Mutating a minibinder against NusB

The target was transcription antitermination protein NusB from Candidatus Paracaedibacteraceae.

Target sequence: MTNAKTITLKGRSAARLAAVQAMYQIDIEPTDPRIVIGQFISLRFKKPEQYHMKNPDISLFETLVIETLANKNQYDDFITQVLSRDWTLDRLESVLKSILRCGVCELDQQRETPKAVIINEYVNLTKTFYDGQEPGFINASLDKLAQMLER

Starting binder: HKTAEELLEGASKETRVNLLFMLLANFKIKLTPESMEVFEALTKGEISYEELVKRVARVSGRSEEEVKRVIEEFFKLIQ

Folding the sequences together gives this model.
Amino acid sequence: MTNAKTITLKGRSAARLAAVQAMYQIDIEPTDPRIVIGQFISLRFKKPEQYHMKNPDISLFETLVIETLANKNQYDDFITQVLSRDWTLDRLESVLKSILRCGVCELDQQRETPKAVIINEYVNLTKTFYDGQEPGFINASLDKLAQMLER
Amino acid sequence: HKTAEELLEGASKETRVNLLFMLLANFKIKLTPESMEVFEALTKGEISYEELVKRVARVSGRSEEEVKRVIEEFFKLIQ
Repeated sequence: MTNAKTITLKGRSAARLAAVQAMYQIDIEPTDPRIVIGQFISLRFKKPEQYHMKNPDISLFETLVIETLANKNQYDDFITQVLSRDWTLDRLESVLKSILRCGVCELDQQRETPKAVIINEYVNLTKTFYDGQEPGFINASLDKLAQMLER
Repeated sequence: HKTAEELLEGASKETRVNLLFMLLANFKIKLTPESMEVFEALTKGEISYEELVKRVARVSGRSEEEVKRVIEEFFKLIQ
């Protein structure tokens, strides 16, 4: 067994992780989302062992990346409204920002999925990478965003 | 057969982002101005292997040897 920590997500959870990673990548260096989606599908999704993913829900992944980016200004405005002054969007760390963007997008776009399931999924994603205040911050922020979206 | 240092030097943006998420999962690095600088330098390709190991060890509280091993395992997985 390797000493490197390997976390493998499946199906819809894998799609959410991939979407967060894709949004992070686009935020660091703006690129056509279709190019990034193609790279994930042709590279990461063909080698799931290498990228902590198994059988990702490709349709959900594509929807999250496309719709999050297409509505980025609106979703960033919503996120700004639920943040305090001390947590302005420009000061928020880019991984957490990507989690919130994908989370609000899924809350807005995936109305057939219970909001508690969506929120818990992004909180669990956050727990994968952080064990401080970050998961609680994501939980509280997505709760407020769901209220704004009348979820 | 390339070393982790050689593989990092030639790594694409995609590979560097994936390595960032691997390091976060393994070490759960506290978000501070220092650690955020390390994350940015890694993803932009603006950090040498030796400096990456040193800074990740510092911000994670782990030994340089443990950091090297995680990075080496990462590159073994994607080769």

All structures and binding effects described here were computed, not measured.

1. The first step made V17→A/F21→D in the starting binder, the initial parent. Both residues lay in helix 2 against target Y24, and F21 also touched target V20, Q21, V95 and F129. In this variant, the predicted interaction was greatly weakened. No reliable pose emerged, probably because nonpolar bulk was lost and a charge faced a greasy patch.

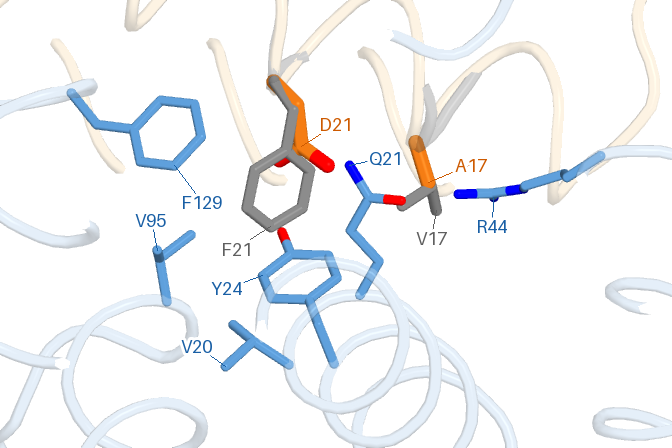
F21→D/V17→A overlaid on the parent's pose near target Y24 and F129, with old side chains gray, new ones orange and target residues blue. Only one of the repeated predictions is pictured each time, with dashes for its possible hydrogen bonds; a bond that most other predictions lack is treated as absent in the text.

2. N18→F/F21→L changed the same phenylalanine and an asparagine that rested on target Y51. With these mutations, the modelled complex seemed much more loosely bound. Its arrangement was uncertain, but leucine may have been a poor substitute for a flat ring.

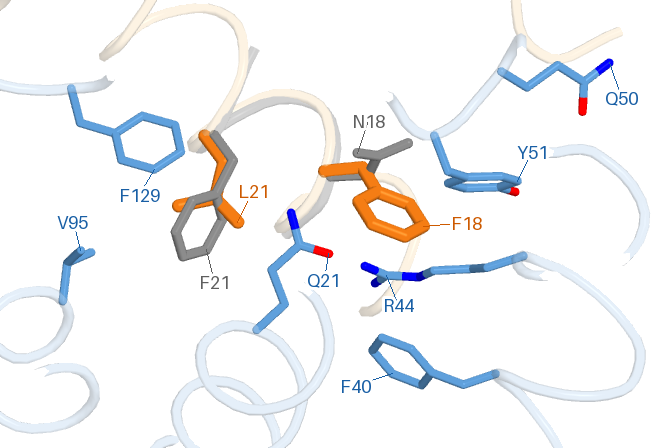
F21→L/N18→F overlaid on the parent's pose near target Y51 and F129.

3. L31→Y/F39→Y/E73→D altered a loop leucine touching target E93, L96 and Y130, a helix 3 residue grazing target Y24 and E93, and a helix 5 residue without steady contact. When these went in, predicted affinity fell. The binder could not be placed reliably, leaving the cause open.

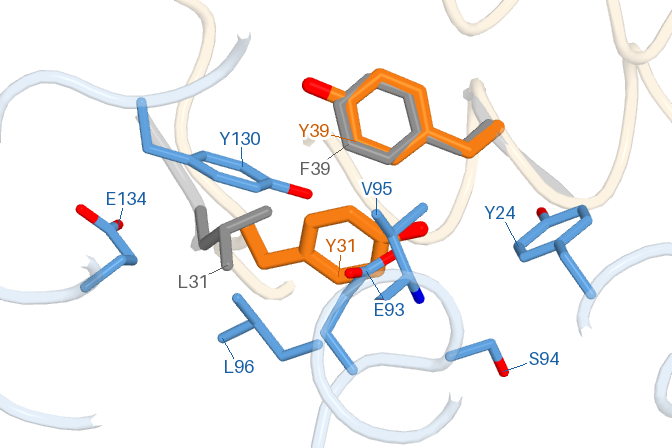
L31→Y/F39→Y overlaid on the parent's pose near target Y24, E93 and Y130.

4. V17→I/F21→L/V70→E changed two residues beside target Y24 and one in helix 5 with no lasting contact. The variant's computed interaction was weakened, and its pose was unresolved. Positions 17 and 21 stayed hydrophobic, hinting that shape mattered too.

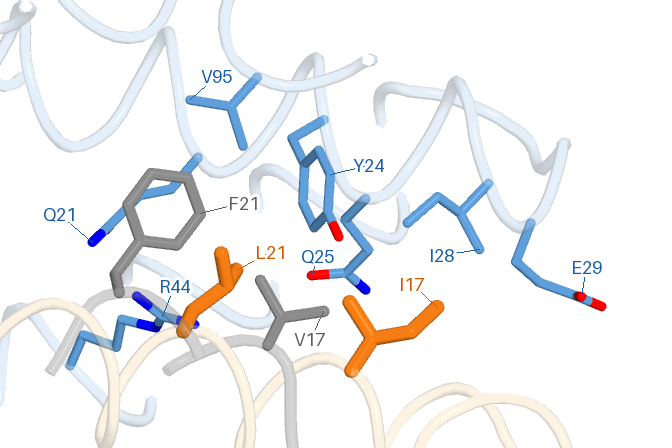
F21→L/V17→I beside target Q21, Y24 and V95.

5. K13→N/F21→A/L24→E replaced the central ring and two other helix 2 residues: K13, salt-bridged to target E29, and L24, resting on target F129. The modelled complex seemed far looser. No dependable pose remained, plausibly because the target's aromatic residues had lost much of their nonpolar cover.

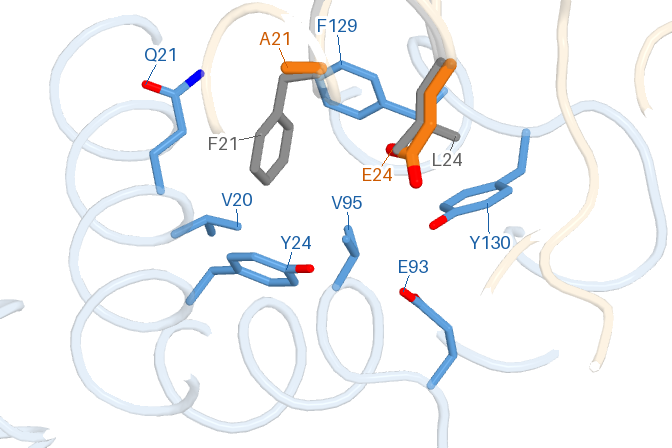
F21→A/L24→E overlaid on the parent's pose near target Y24, V95 and F129.

6. F21→N/M22→L/I29→E changed the ring along with M22, which touched target H52, and loop residue I29, which brushed target Y130. Predicted affinity fell sharply. There was no trustworthy structure to inspect, though polar asparagine likely suited the ring's site poorly.

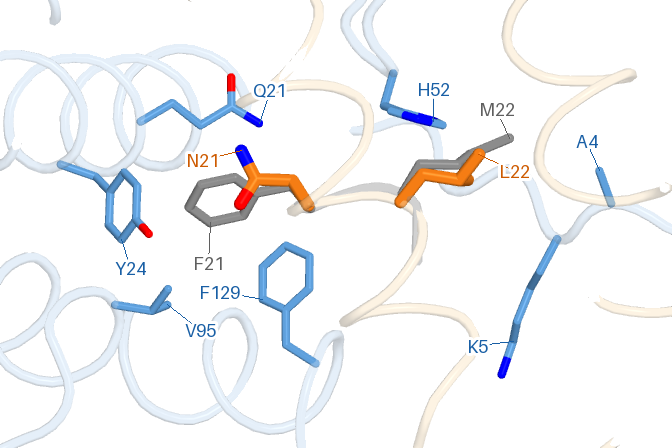
F21→N/M22→L overlaid on the parent's pose near target Y24, H52 and F129.

7. L31→K/I78→Y replaced the leucine beside target L96 and Y130 and a helix 5 residue skimming target Q50. The predicted interaction was greatly weakened. The pose was uncertain even with F21 intact, perhaps because lysine brought charge into a partly nonpolar contact.

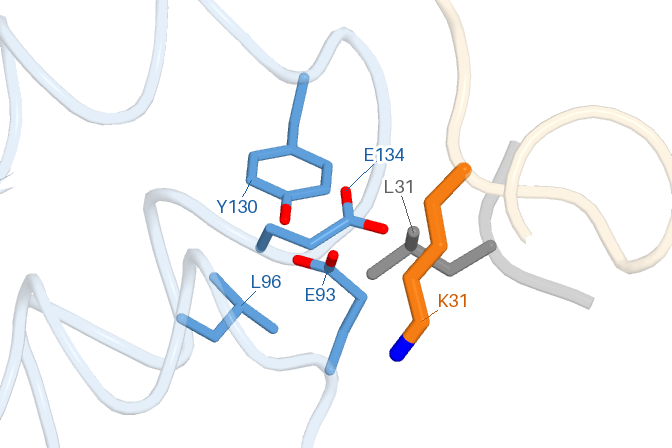
L31→K beside target E93, L96 and Y130.

8. F21→L/L31→D/I78→R revisited those two positions, plus the ring beside target Y24 and F129. With this trio, the modelled complex seemed much more loosely bound. It had no clear pose, possibly because two hydrophobic contacts were disturbed at once.

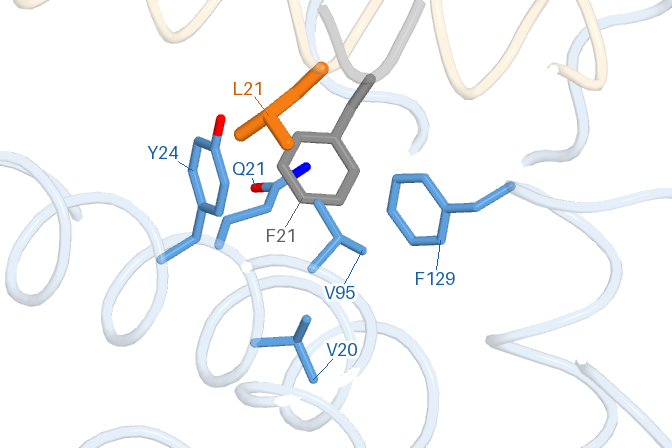
F21→L among target V20, Q21, Y24, V95 and F129.

9. N26→K/L31→A changed a helix 2 residue grazing target N3 and the leucine on target E93, L96 and Y130. Predicted affinity fell. In a shifted pose, A31 touched target Y130 and made a backbone hydrogen bond with target F129, while binder K13 and E14 lost their salt bridges. Alanine may have been too small to hold the loop in place.

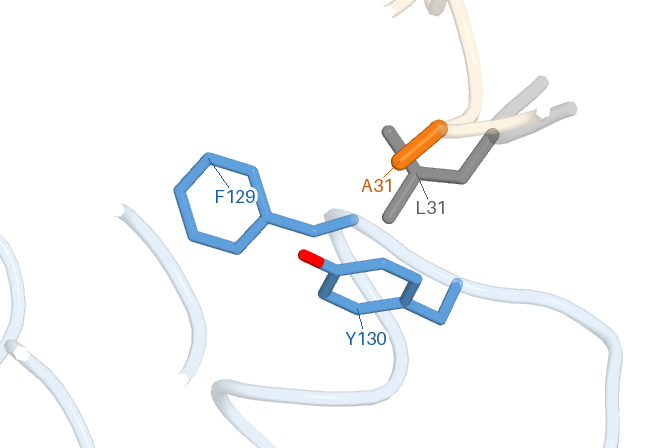
L31→A near target F129 and Y130, with the parent overlaid on the new pose.

10. K13→L/E14→F/L77→R replaced the helix 2 residues salt-bridged to target E29 and R44, and a helix 5 leucine whose backbone bonded to target Q50. The predicted interaction was greatly strengthened, and this variant became the parent. The binder shifted, setting L13 against target Q25, I28 and E29, F14 against target Q25, Q39, F40 and L43, and R77 against target Q50. Binder K30 also engaged target K127, F129 and Y130. Burying nonpolar surface probably outweighed the salt bridges, which compete with water, though no mutation was tested alone.

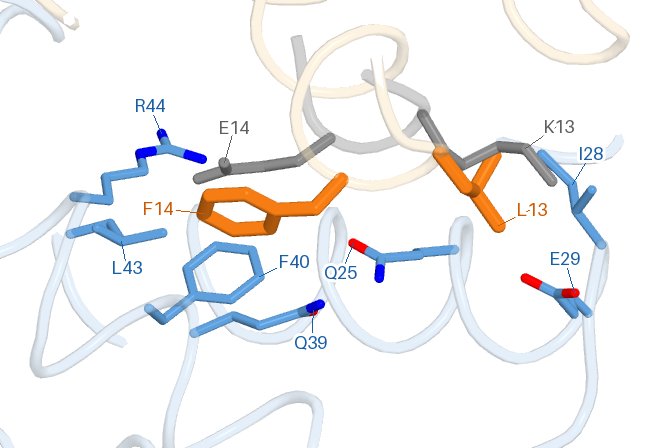
E14→F/K13→L beside target I28, E29, F40 and L43.

11. F14→R/K28→R/K30→V changed the new ring on target F40 and two loop lysines. K28 had grazed target K5, while K30 bonded to the backbone of target K127 and paired with target D131. The modelled complex seemed far looser. After a shift, R28 took over both of K30's polar partners, but V30 made no steady contact and R14 only skimmed the surface. The replacement bonds apparently could not offset the lost packing.

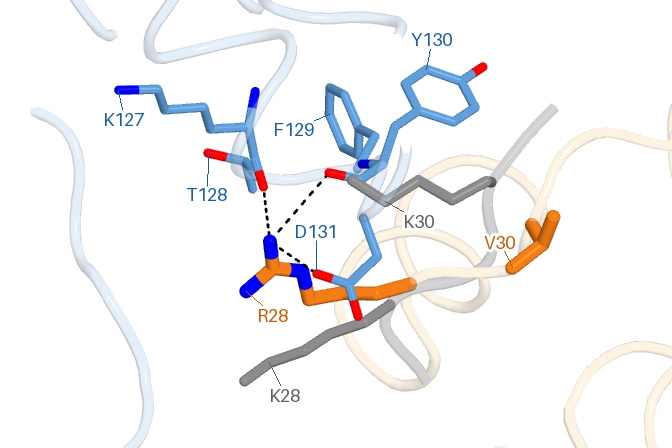
K28→R/K30→V near target K127 and D131, with the parent overlaid on the new pose.

12. F21→W/K30→L enlarged the ring on target Q21, Y24 and F129 and replaced the lysine paired with target D131. When these went in, predicted affinity dropped steeply. W21 reached target V95, but L30 lacked lysine's polar bonds and binder V17 left target Y24. Both crowding and the missing bonds may have contributed.

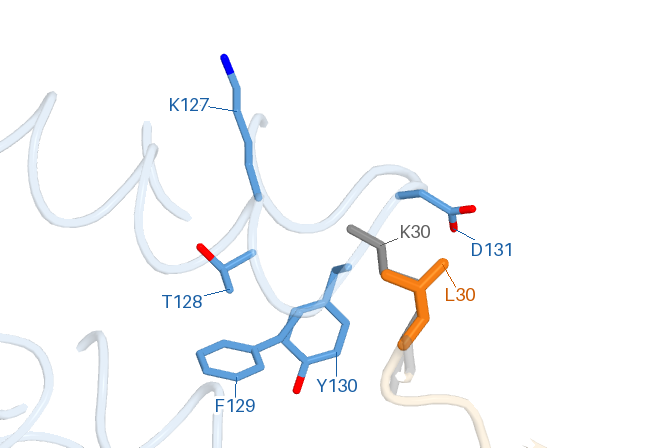
K30→L beside target K127, F129 and D131.

13. F14→M/F21→M exchanged the rings on target F40 and Y24, respectively, for flexible chains. The computed interaction was greatly weakened. No convincing pose formed, suggesting that methionine's greasiness could not replace rigid aromatic faces at one or both sites.

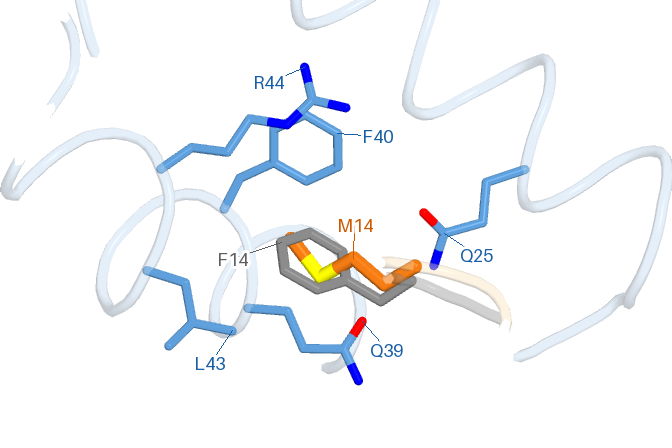
F14→M beside target Q39, F40 and L43.

14. F21→W/I78→L changed the ring on target Y24 and a residue brushing target Y51, this time keeping binder K30. The modelled complex seemed more loosely bound. W21 added contacts with target Y51 and V95, while L78 had no steady partner. These contacts did not explain the loss, though tryptophan may have fitted awkwardly.

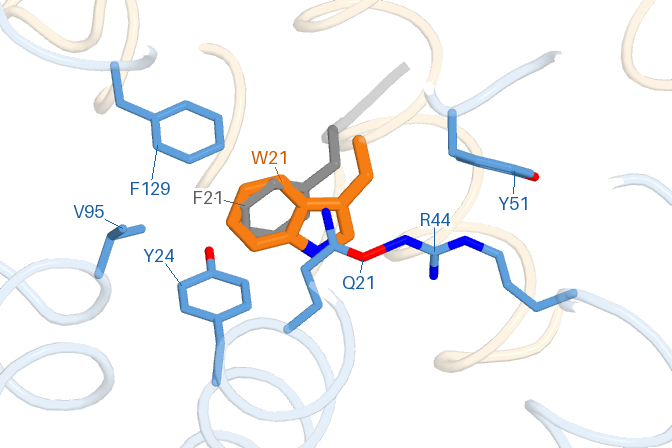
F21→W among target Y24, Y51, V95 and F129.

15. N26→H/T43→S altered a residue grazing target H52 and a helix 3 threonine resting on target I28. Predicted affinity rose, and both mutations were carried forward. H26 still only grazed its partner, whereas S43 lay against target Y24 and hydrogen-bonded to it. That bond offered a plausible explanation, but the two mutations were not separated.

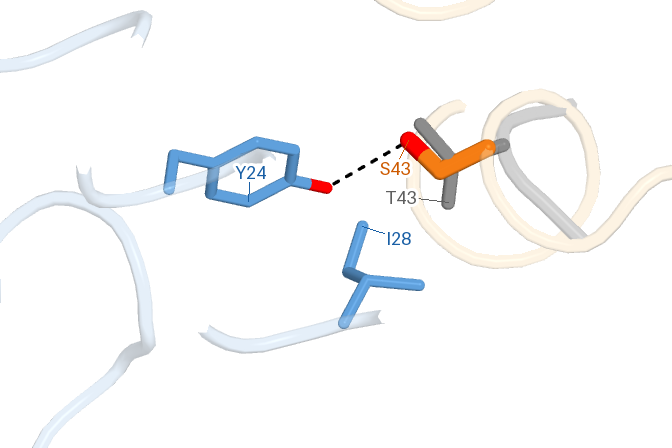
T43→S beside target Y24 and I28.

16. L31→P/F39→S replaced the loop leucine, by now against target V95, F129 and Y130, and a ring lightly touching target Y24. The predicted interaction was strengthened, making this variant the parent. The pose shifted: P31 met target E93, Y130 and E134, S39 stayed marginal, and binder F21 regained target V20 and V95, although binder K30 lost its bond to target K127. Proline may have stiffened the loop in a useful shape that the other replacements could not, but S39 could also have helped.

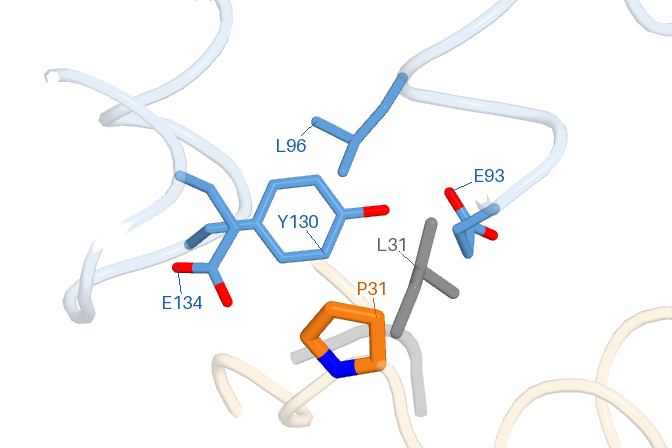
L31→P near target E93, Y130 and E134, with the parent overlaid on the new pose.

17. F21→H/I29→Y changed the ring among target V20, Q21, Y24, V95 and F129, and a loop residue brushing target F129 and Y130. With this pair, the modelled complex seemed looser. H21 hydrogen-bonded to target Q21 but lost target V20, and Y29 stayed peripheral. Burying a more polar ring probably cost more than the bond returned.

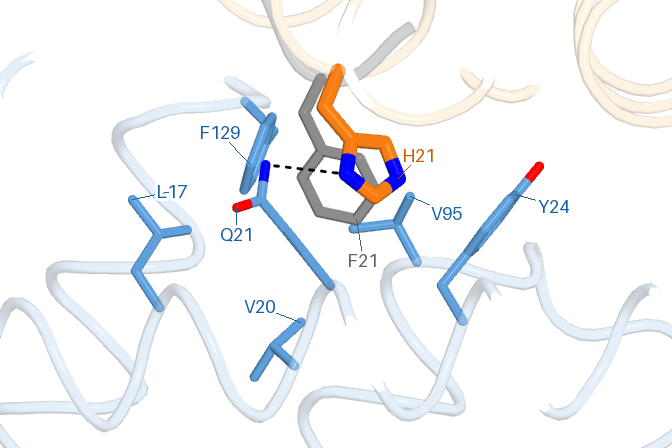
F21→H among target V20, Q21, Y24 and F129.

The best design came from step 16 and was predicted to bind far better than the start. It carried K13→L/E14→F/N26→H/L31→P/F39→S/T43→S/L77→R.

Final binder: HKTAEELLEGASLFTRVNLLFMLLAHFKIKPTPESMEVSEALSKGEISYEELVKRVARVSGRSEEEVKRVIEEFFKRIQ

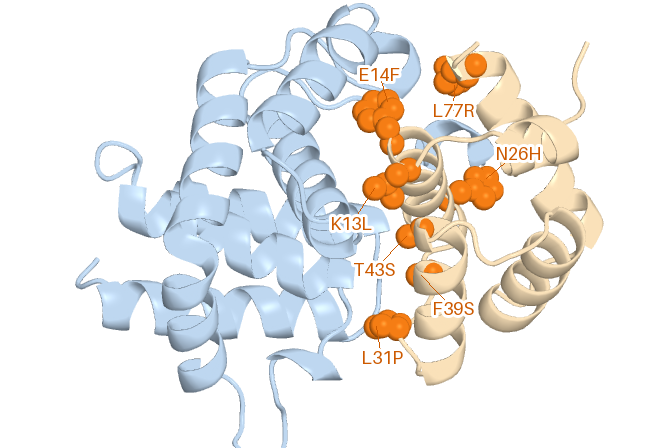
The final complex, with the target pale blue, the binder pale orange and side chains that differ from the start as orange spheres.

Against NusB, the predictions favored a hydrophobic face on binder helix 2. At its center, F21 sat among target V20, Y24, V95 and F129, flanked by binder V17, L20 and L24. Leucine at binder position 13 and phenylalanine at 14 extended that face over target I28, F40 and L43. Around it, the favored design had proline at 31, a small hydroxyl side chain at 43 for target Y24, a loop lysine near target K127 and D131, and arginine at 77 beside target Q50. The mutations arrived in groups, so their individual worth remained uncertain.

The predictions argued most consistently against replacing binder F21: every variant that did so lost ground, whether the substitute was smaller, larger or more polar, though always alongside other mutations. They also disfavored variants with arginine or methionine at binder position 14, aliphatic residues at 30, or alanine, tyrosine or a charge at 31.